User: The target is a ribbon-helix-helix protein of the CopG family, from an unclassified Candidatus Bathyarchaeota.
Target sequence: MQKTAERLVVPVRFSRSEIEKIDKTVERLGLKSRSELIREATEKYIQEAGSLKVIEIRDNVSLQEAKAEILAYLRHHKEAETFDIANDLRLDLDLTVRALKELWEEGKVS
The starting binder is a nanobody; both chains are numbered sequentially from their first residue.
Starting binder: QVQLVESGGGSVQAGGSLRLSCAASGSAGRPKSKAWFRQAPGKGREGVAVISSGTIYADAVKGRFTISQDNAKNTLYLQMNSLKPEDTAMYYCAAGILIGGSRGALNEKLWHYWGQGTQVTVSS

Folding the sequences together gives this model.
């Protein structure tokens, strides 16, 4: 009698915006499914005891280039958050925060 | 363009309560996300409470502090109950753009506008 046949379903609810982020990450990383992302993220978190995700950041992006990219990003991502912007565009967090402040002061984001 | 002014700080005995206020002024389009941070002597500035797409509290203050806001008055509040000596710090009001509701919102680097701070001192 096999003892390894158990597979359990753990139902988890996500908001629409969370699902959109998951789907974009699945596509960006070349994963096969939402479930693959969730399992990999869970395993990594457990193994690394909550280590921060390491993201390759572009260090040759000017403030003006960052602002233009952020504006283009926001046309397609109405509920984007600062971390989403920085991660998806591979921008330094400080640069992202500064660019957002300038765009806000110019009236280009709300 | 955005100005944040804290008030309501002071000295209180352990177990006491204080209510901090942060008056926000500035042009239309003012950032919707608000937070309280604090900095104790010799320590870094740490997030205390955030109101954005949700409400987030640092573990050290959960159940004792309550963040709220009155949009009609453009005022942010921090109700601090059951105060402890380790709550002694300069408390700062902050406002931010596209902050979100994750625990990353407690990261001071995300916040764009800051007040000057109000001192809270809790004695034994």
């Amino acid at each position: 009698m096999q003892k390894t046949a158990e597979r359990l379903v753990v139902p988890v609810r996500f908001s629409r915006s969370e699902i959109e982020k998951i789907d974009k990450t699945v596509e960006r990383l070349g994963l096969k499914s939402r479930s693959e992302l969730i399992r990999e993220a869970t395993e990594k978190y457990i193994q690394e005891a909550g280590s921060l995700k390491v993201i390759e950041i572009r260090d040759n992006v000017s403030l003006q280039e960052a602002k233009a990219e952020i504006l283009a990003y926001l046309r397609h991502h109405k509920e984007a958050e600062t971390f989403d912007i920085a991660n998806d565009l591979r921008l330094d967090l400080d640069l992202t925060v500064r660019a957002l402040k300038e765009l806000w002061e110019e009236g280009k984001v709300s | 363009q955005v100005q944040l002014v804290e008030s309501g700080g002071g000295s209180v005995q352990a177990g006491g309560s204080l209510r901090l206020s942060c008056a926000a002024s500035g042009s239309a389009g003012r950032p919707k996300s608000k937070a309280w941070f604090r900095q104790a002597p010799g320590k870094g500035r740490e997030g205390v409470a955030v109101i954005s797409s949700g409400t987030i509290y640092a573990d050290a203050v959960k159940g004792r502090f309550t963040i709220s806001q009155d949009n009609a008055k453009n005022t942010l509040y921090l109700q601090m109950n059951s105060l402890k000596p380790e709550d002694t710090a300069m408390y700062y009001c902050a406002a931010g753009i596209l902050i979100g509701g994750s625990r990353g919102a407690l990261n001071e680097k995300l916040w764009h506008y800051w007040g000057q701070g109000t001192q809270v001192t809790v004695s034994s």
Every structure here is modelled, and every change in binding is a structure prediction model's rating of that variant's interface, not a measurement. First mutation: L110D, late in CDR3. How does this design bind the target compared with the parent?

Model: In the parent, L110 rests against T82, F83 and L93 of the target, a largely hydrophobic patch. The L110D design is predicted to bind far more weakly, and the model no longer settles on a binding pose. The likely reason is that aspartate puts a negative charge where a greasy side chain was buried. The parent stays as it was.

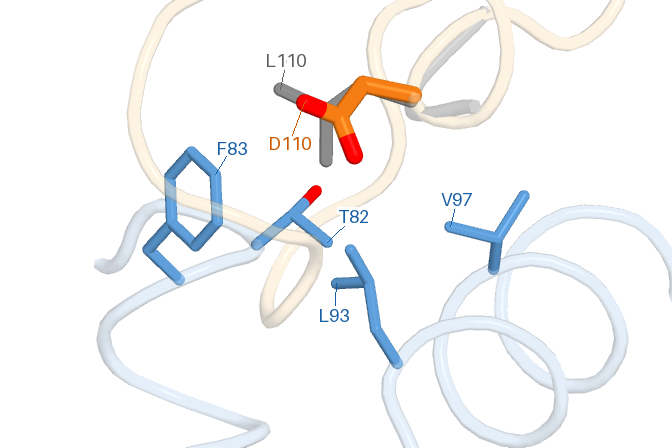
L110D in close-up, with the old side chain gray, the new one orange and target residues T82, F83, L93 and V97 blue. These views use one predicted model apiece and draw its polar contacts as dashes; only those that persist from model to model count as bonds in the text.

User: Same position, different chemistry: L110I. If it were built, would it beat the parent at binding?

Model: The leucine being replaced is the one touching T82, F83 and L93. Most likely yes: the prediction favors L110I, and it becomes the new parent. I110 keeps all three contacts and adds V97. Isoleucine is as hydrophobic as leucine but branches closer to the backbone, and that shape may suit this patch better.

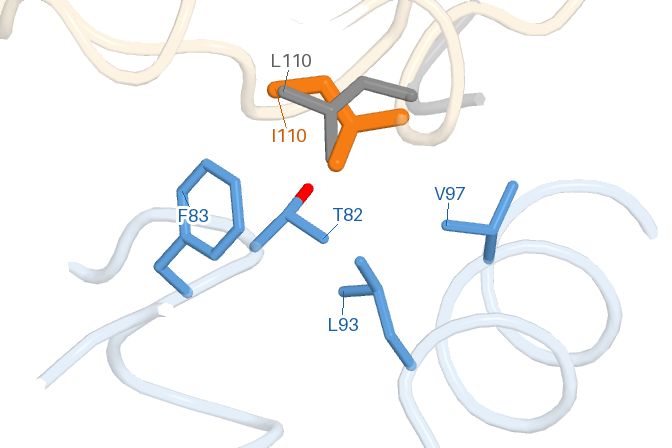
L110I in close-up, with T82, F83, L93 and V97 of the target.

User: My supervisor wants the next one checked: G101L, in the middle of CDR3. Is it a better binder than the parent?

Model: G101 has only a marginal contact with the target's E81. No, the model rates G101L the poorer binder. L101 has the same marginal contact, while elsewhere L98 loses L100 and N107 loses F83. Perhaps the bulkier side chain disturbs its neighbours without finding a hydrophobic partner of its own. L110I remains the parent.

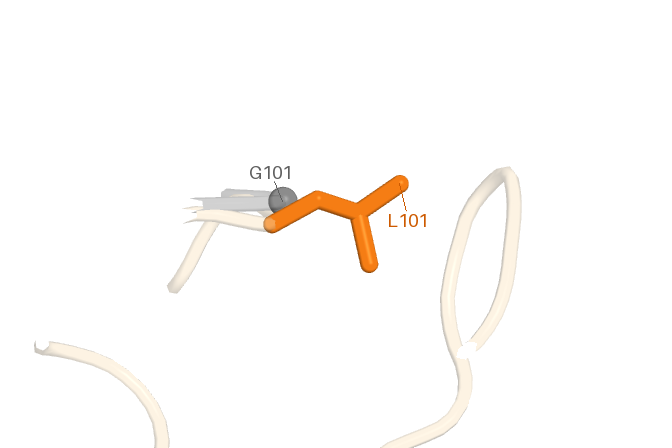
G101L in close-up; no target residue is close enough to be drawn.

User: What about G101D? How does that design compare with the parent?

Model: Again the starting point is a glycine that just reaches E81. G101D is predicted to bind more weakly than the parent, so it is not carried forward. The new aspartate sits close to E81, and both are negatively charged, so repulsion is a reasonable inference.

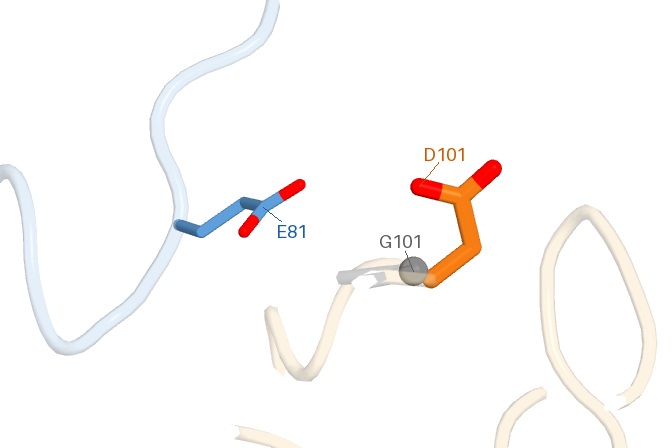
G101D in close-up, with the target's E81.

User: Over to CDR1, then: G29T. Would it beat the parent if it were made?

Model: In the parent, G29 makes a slight contact with W104, on one of the target's helices. Probably not; G29T is expected to fall short, and the parent is kept. T29 has no lasting contact with the target, although neighbouring R30 now packs against W104. One contact goes and another arrives, so the contacts alone don't explain the drop.

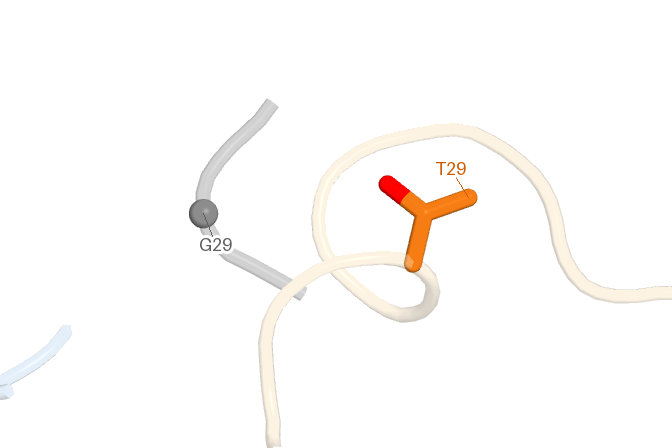
G29T in close-up; no target residue is close enough to be drawn.

User: Two residues along is P31L. I've been asked to check this one as well: is it the better binder?

Model: P31 lies against W104. Yes, P31L is predicted to be better, and it joins L110I in the parent. L31 still packs on W104, and R30 now does too. I97 picks up L100 and K101, while L98 gives up L100. A plausible reading is that leucine, larger and more flexible than proline, covers the tryptophan's broad hydrophobic face more fully.

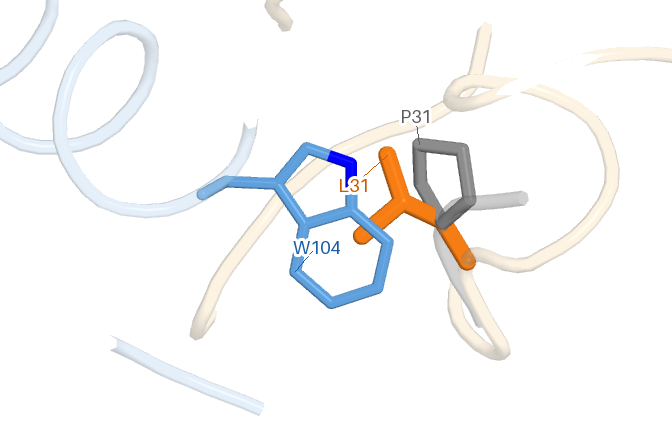
P31L in close-up, with the target's W104.

User: Back in CDR3, G104R swaps the smallest side chain for a long, positively charged one. How does it bind relative to the parent?

Model: G104 only grazes F83. The G104R design is predicted to bind about as well as the parent, so the parent doesn't change. That is despite new contacts: R104 forms a salt bridge with E81 and D84 and packs on F83. The charges are complementary, but the cost of taking charged groups out of water may offset the gain.

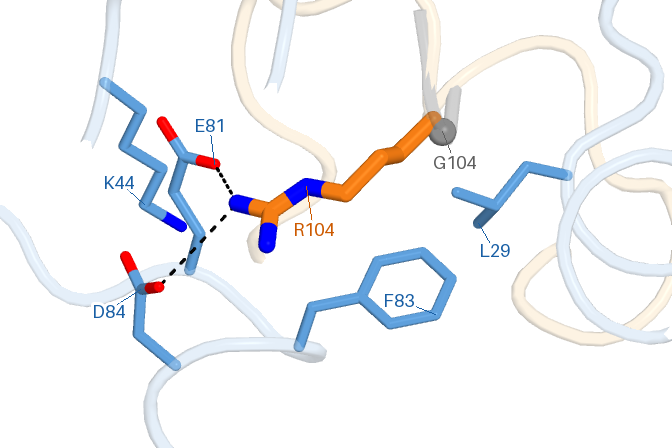
G104R in close-up, with target residues including E81, F83 and D84.

User: Next, N107W. Would that design outdo the parent?

Model: N107 packs against F83, so an aromatic side chain might seem a natural partner there. Probably not, though: N107W is predicted to be far worse, with no pose the model is sure of, and it is dropped. Tryptophan is much larger than asparagine, so the likeliest problem is a lack of room.

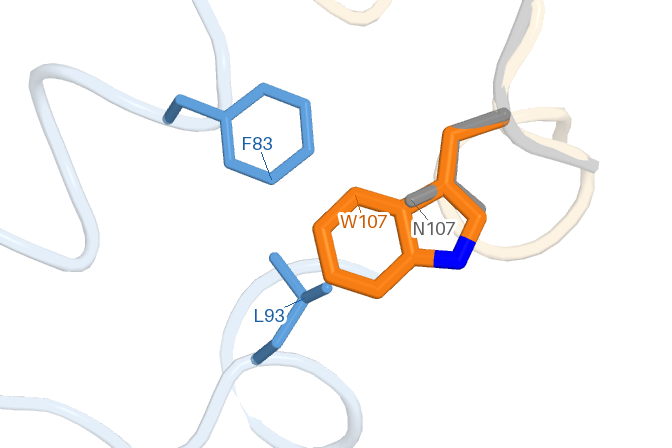
N107W in close-up, with F83 and L93 of the target.

User: Now a double mutation, I97P with L98V. For my supervisor again: is this a better binder than the parent?

Model: Both residues matter in the parent. I97 packs on L100, K101 and W104, and its backbone hydrogen bonds to T82. L98 packs on L74 and E81, and its backbone also bonds to T82. No, the pair is predicted to be a far poorer binder, and the modelled pose is lost. Proline restricts the backbone just where backbone bonds are being made, which may be the cause, but the two changes came together and neither can be blamed alone. The parent still carries L110I and P31L.

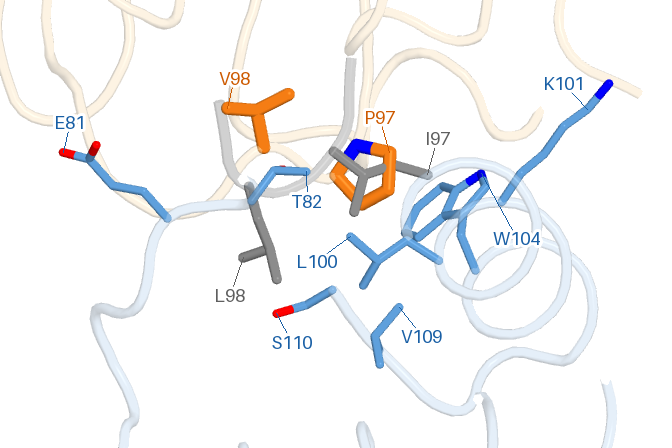
I97P and L98V in close-up, with target residues including E81, T82, L100, K101 and W104.

User: Back to CDR1 for S27V. How does it compare with the parent?

Model: S27 makes a slight contact with W104. S27V is predicted to bind more weakly, so the parent stands. Oddly, V27 gains a backbone hydrogen bond to W104, while I97 loses K101. That small exchange doesn't really account for the result.

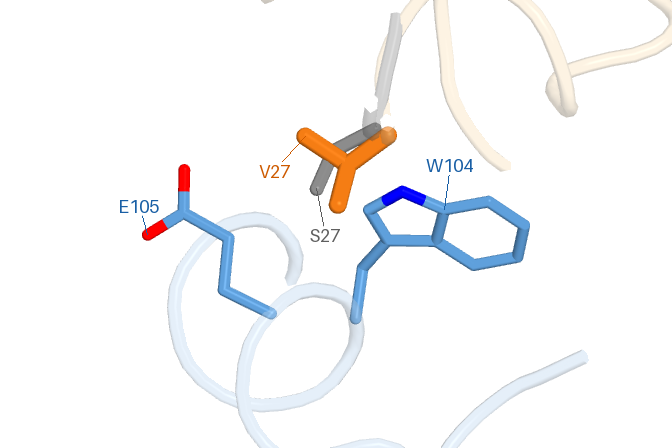
S27V in close-up, with W104 and E105 of the target.

User: Another pair: L98Y together with G104R, the arginine we saw earlier. Would this design beat the parent?

Model: L98 touches L74 and E81 and is tied to T82 through its backbone; G104 barely meets F83. Most likely yes: the pair is predicted to bind better, and both mutations enter the parent. Y98 keeps the backbone bonds to T82 and spreads over L74, A80, E81, I85, L100 and V109. R104 again bridges E81 and D84 and packs on F83. V2, in the framework, now reaches W104. There are losses too: I97 gives up its backbone bond to T82 and its contact with K101, and I110 gives up V97. G104R alone came out about even, so the gain points to the larger, aromatic Y98 or to the combination. L98Y was not tried alone.

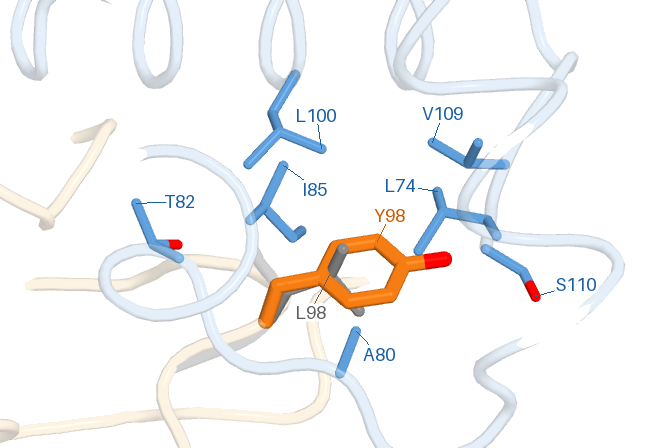
L98Y in close-up, from the design that also carries G104R, with target residues including L74, A80, I85, L100 and V109.

User: I97M keeps the residue hydrophobic but makes it unbranched. I need to report on this one: is it the better binder?

Model: I97 now packs on L100 and W104. No, the two are predicted to be on a par, and the parent keeps its isoleucine. M97 makes the same two contacts. Around it, S27 gains a backbone bond to W104, while V2 loses W104, Y98 loses V109 and H112 loses its bond to the backbone of V97. One hydrophobic side chain seems to stand in well enough for another.

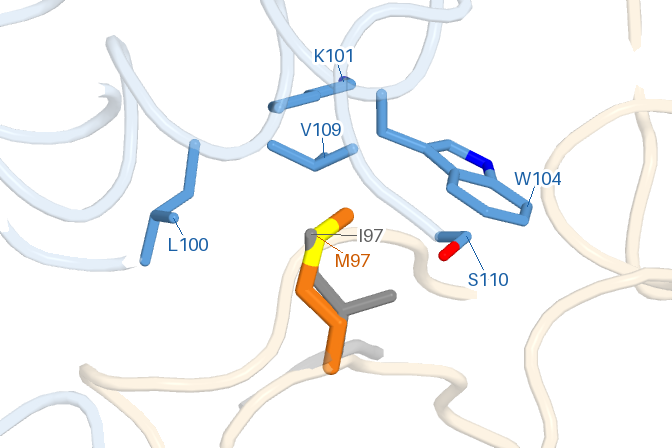
I97M in close-up, with target residues including L100, K101 and W104.

User: Y98F removes only the tyrosine's hydroxyl. How does that design bind against the parent?

Model: Y98 spans L74, A80, E81, I85, L100 and V109, with backbone bonds to T82. Y98F is predicted to bind about equally well, so the parent is unchanged. F98 reproduces every one of those contacts. That suggests the ring does the work here and the hydroxyl adds little.

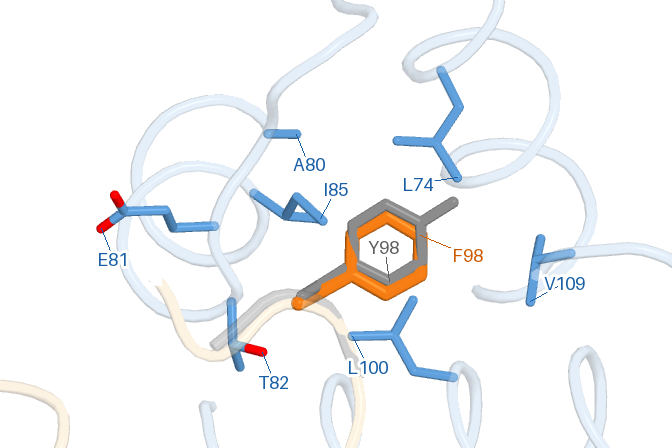
Y98F in close-up, with target residues including L74, E81, T82, I85 and L100.

User: A further pair, L31Y with I97N. Would it be expected to beat the parent?

Model: L31 packs on W104, and I97 on L100 and W104. Probably not; it is predicted to fall far short, again without a trustworthy pose, and the parent holds. Asparagine puts a polar side chain where a hydrophobic one met L100 and W104, which is a likely contributor. Still, L31Y came with it, so the blame can't be divided.

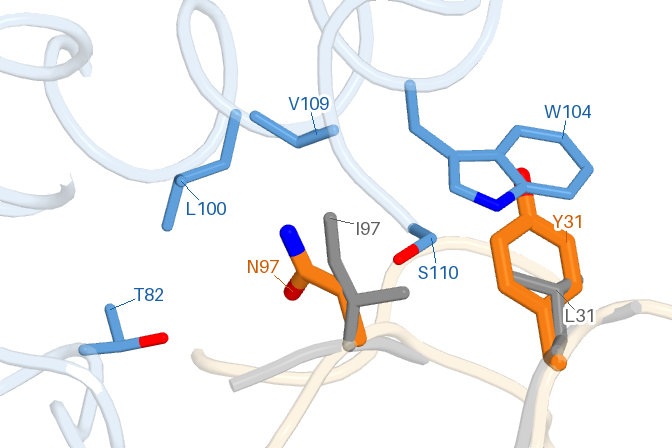
L31Y and I97N in close-up, with target residues including T82, L100 and W104.

User: Near the end of CDR3 there's H112W. My supervisor's question once more: better binder than the parent or not?

Model: H112 packs on V97 and K101, and its side chain hydrogen bonds to the backbone of V97. Yes, H112W is predicted to be the better binder, and it becomes the parent. W112 gives up V97 but packs on L100, K101 and W104, and its backbone bonds to K101. K32 also gains a bond to the backbone of S110. In exchange, I97 loses L100, and Y98 loses I85 and V109. The large aromatic surface probably suits this mostly hydrophobic stretch of helix.

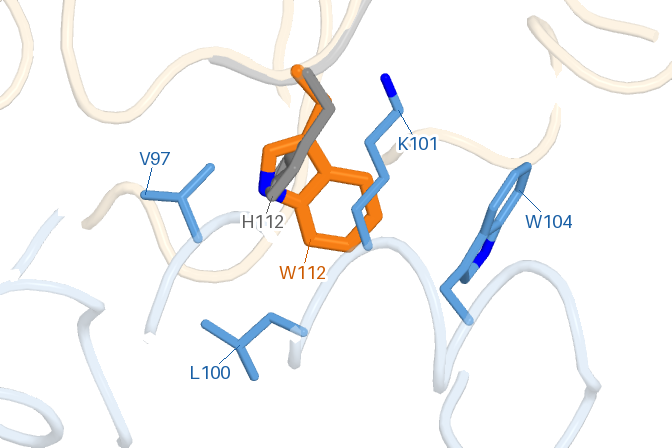
H112W in close-up, with V97, L100, K101 and W104 of the target.

User: Position 101 again, this time G101I. How does it compare with the parent?

Model: G101 is still only at the edge of E81. G101I is predicted to bind about as well as the parent, so the glycine stays. I101 makes the same marginal contact and nothing more. With so little to touch, a hydrophobic side chain has little to gain here.

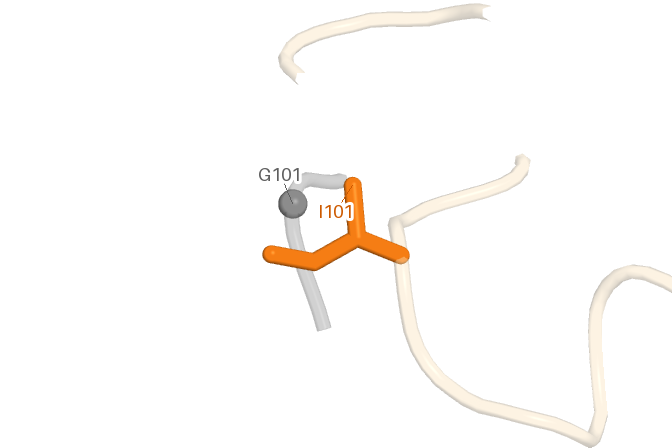
G101I in close-up; no target residue is close enough to be drawn.

User: So which design comes out on top, and how far is it from the start?

Model: The best is the parent carrying P31L, L98Y, G104R, L110I and H112W. It is predicted to bind far better than the starting nanobody, with a confidently modelled interface, though whether it really binds is unknown.
Final binder: QVQLVESGGGSVQAGGSLRLSCAASGSAGRLKSKAWFRQAPGKGREGVAVISSGTIYADAVKGRFTISQDNAKNTLYLQMNSLKPEDTAMYYCAAGIYIGGSRRALNEKIWWYWGQGTQVTVSS

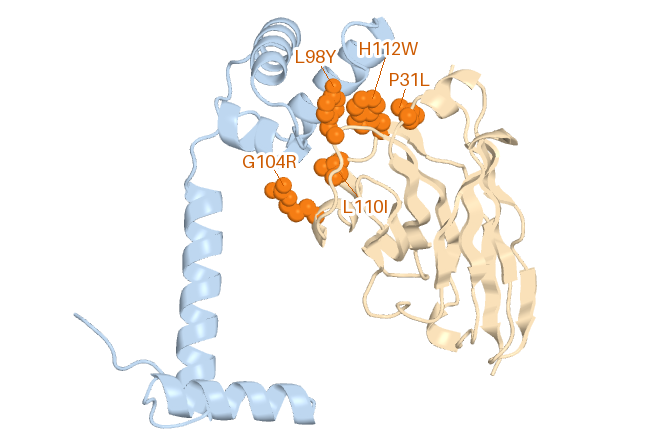
The whole modelled complex, target pale blue and binder pale orange, with the side chains that differ from the start as orange spheres.

User: What does this target want from a binder, then?

Model: The predictions favor a hydrophobic, partly aromatic CDR3 laid along the target's helices, with CDR1 closing over W104.

W104 is the hub: V2, S27, R30, L31, I97, W112 and Y113 all pack on it. At 31, leucine is favored over proline. At 97, isoleucine and methionine serve equally; proline and asparagine appeared only in pairs that failed badly, so they are suspect rather than condemned. At 112, a broad aromatic is favored over histidine. Y113, never varied, packs on K101 and W104 and hydrogen bonds to E105.

Position 98 appears to want a large aromatic ring, with or without a hydroxyl, while its backbone holds T82. Position 110 needs a hydrophobic side chain against T82, F83 and L93, with isoleucine ahead of leucine and a negative charge strongly disfavored.

Near E81 and D84, a positive charge such as R104 is well matched, though it brought no predicted gain by itself. Avoid a negative charge at 101, where bulk gained nothing either: leucine did worse and isoleucine only broke even, in different parents. Avoid tryptophan at 107, and keep the small residues at 27 and 29, where valine and threonine, respectively, were predicted to weaken binding for reasons the contacts don't make clear.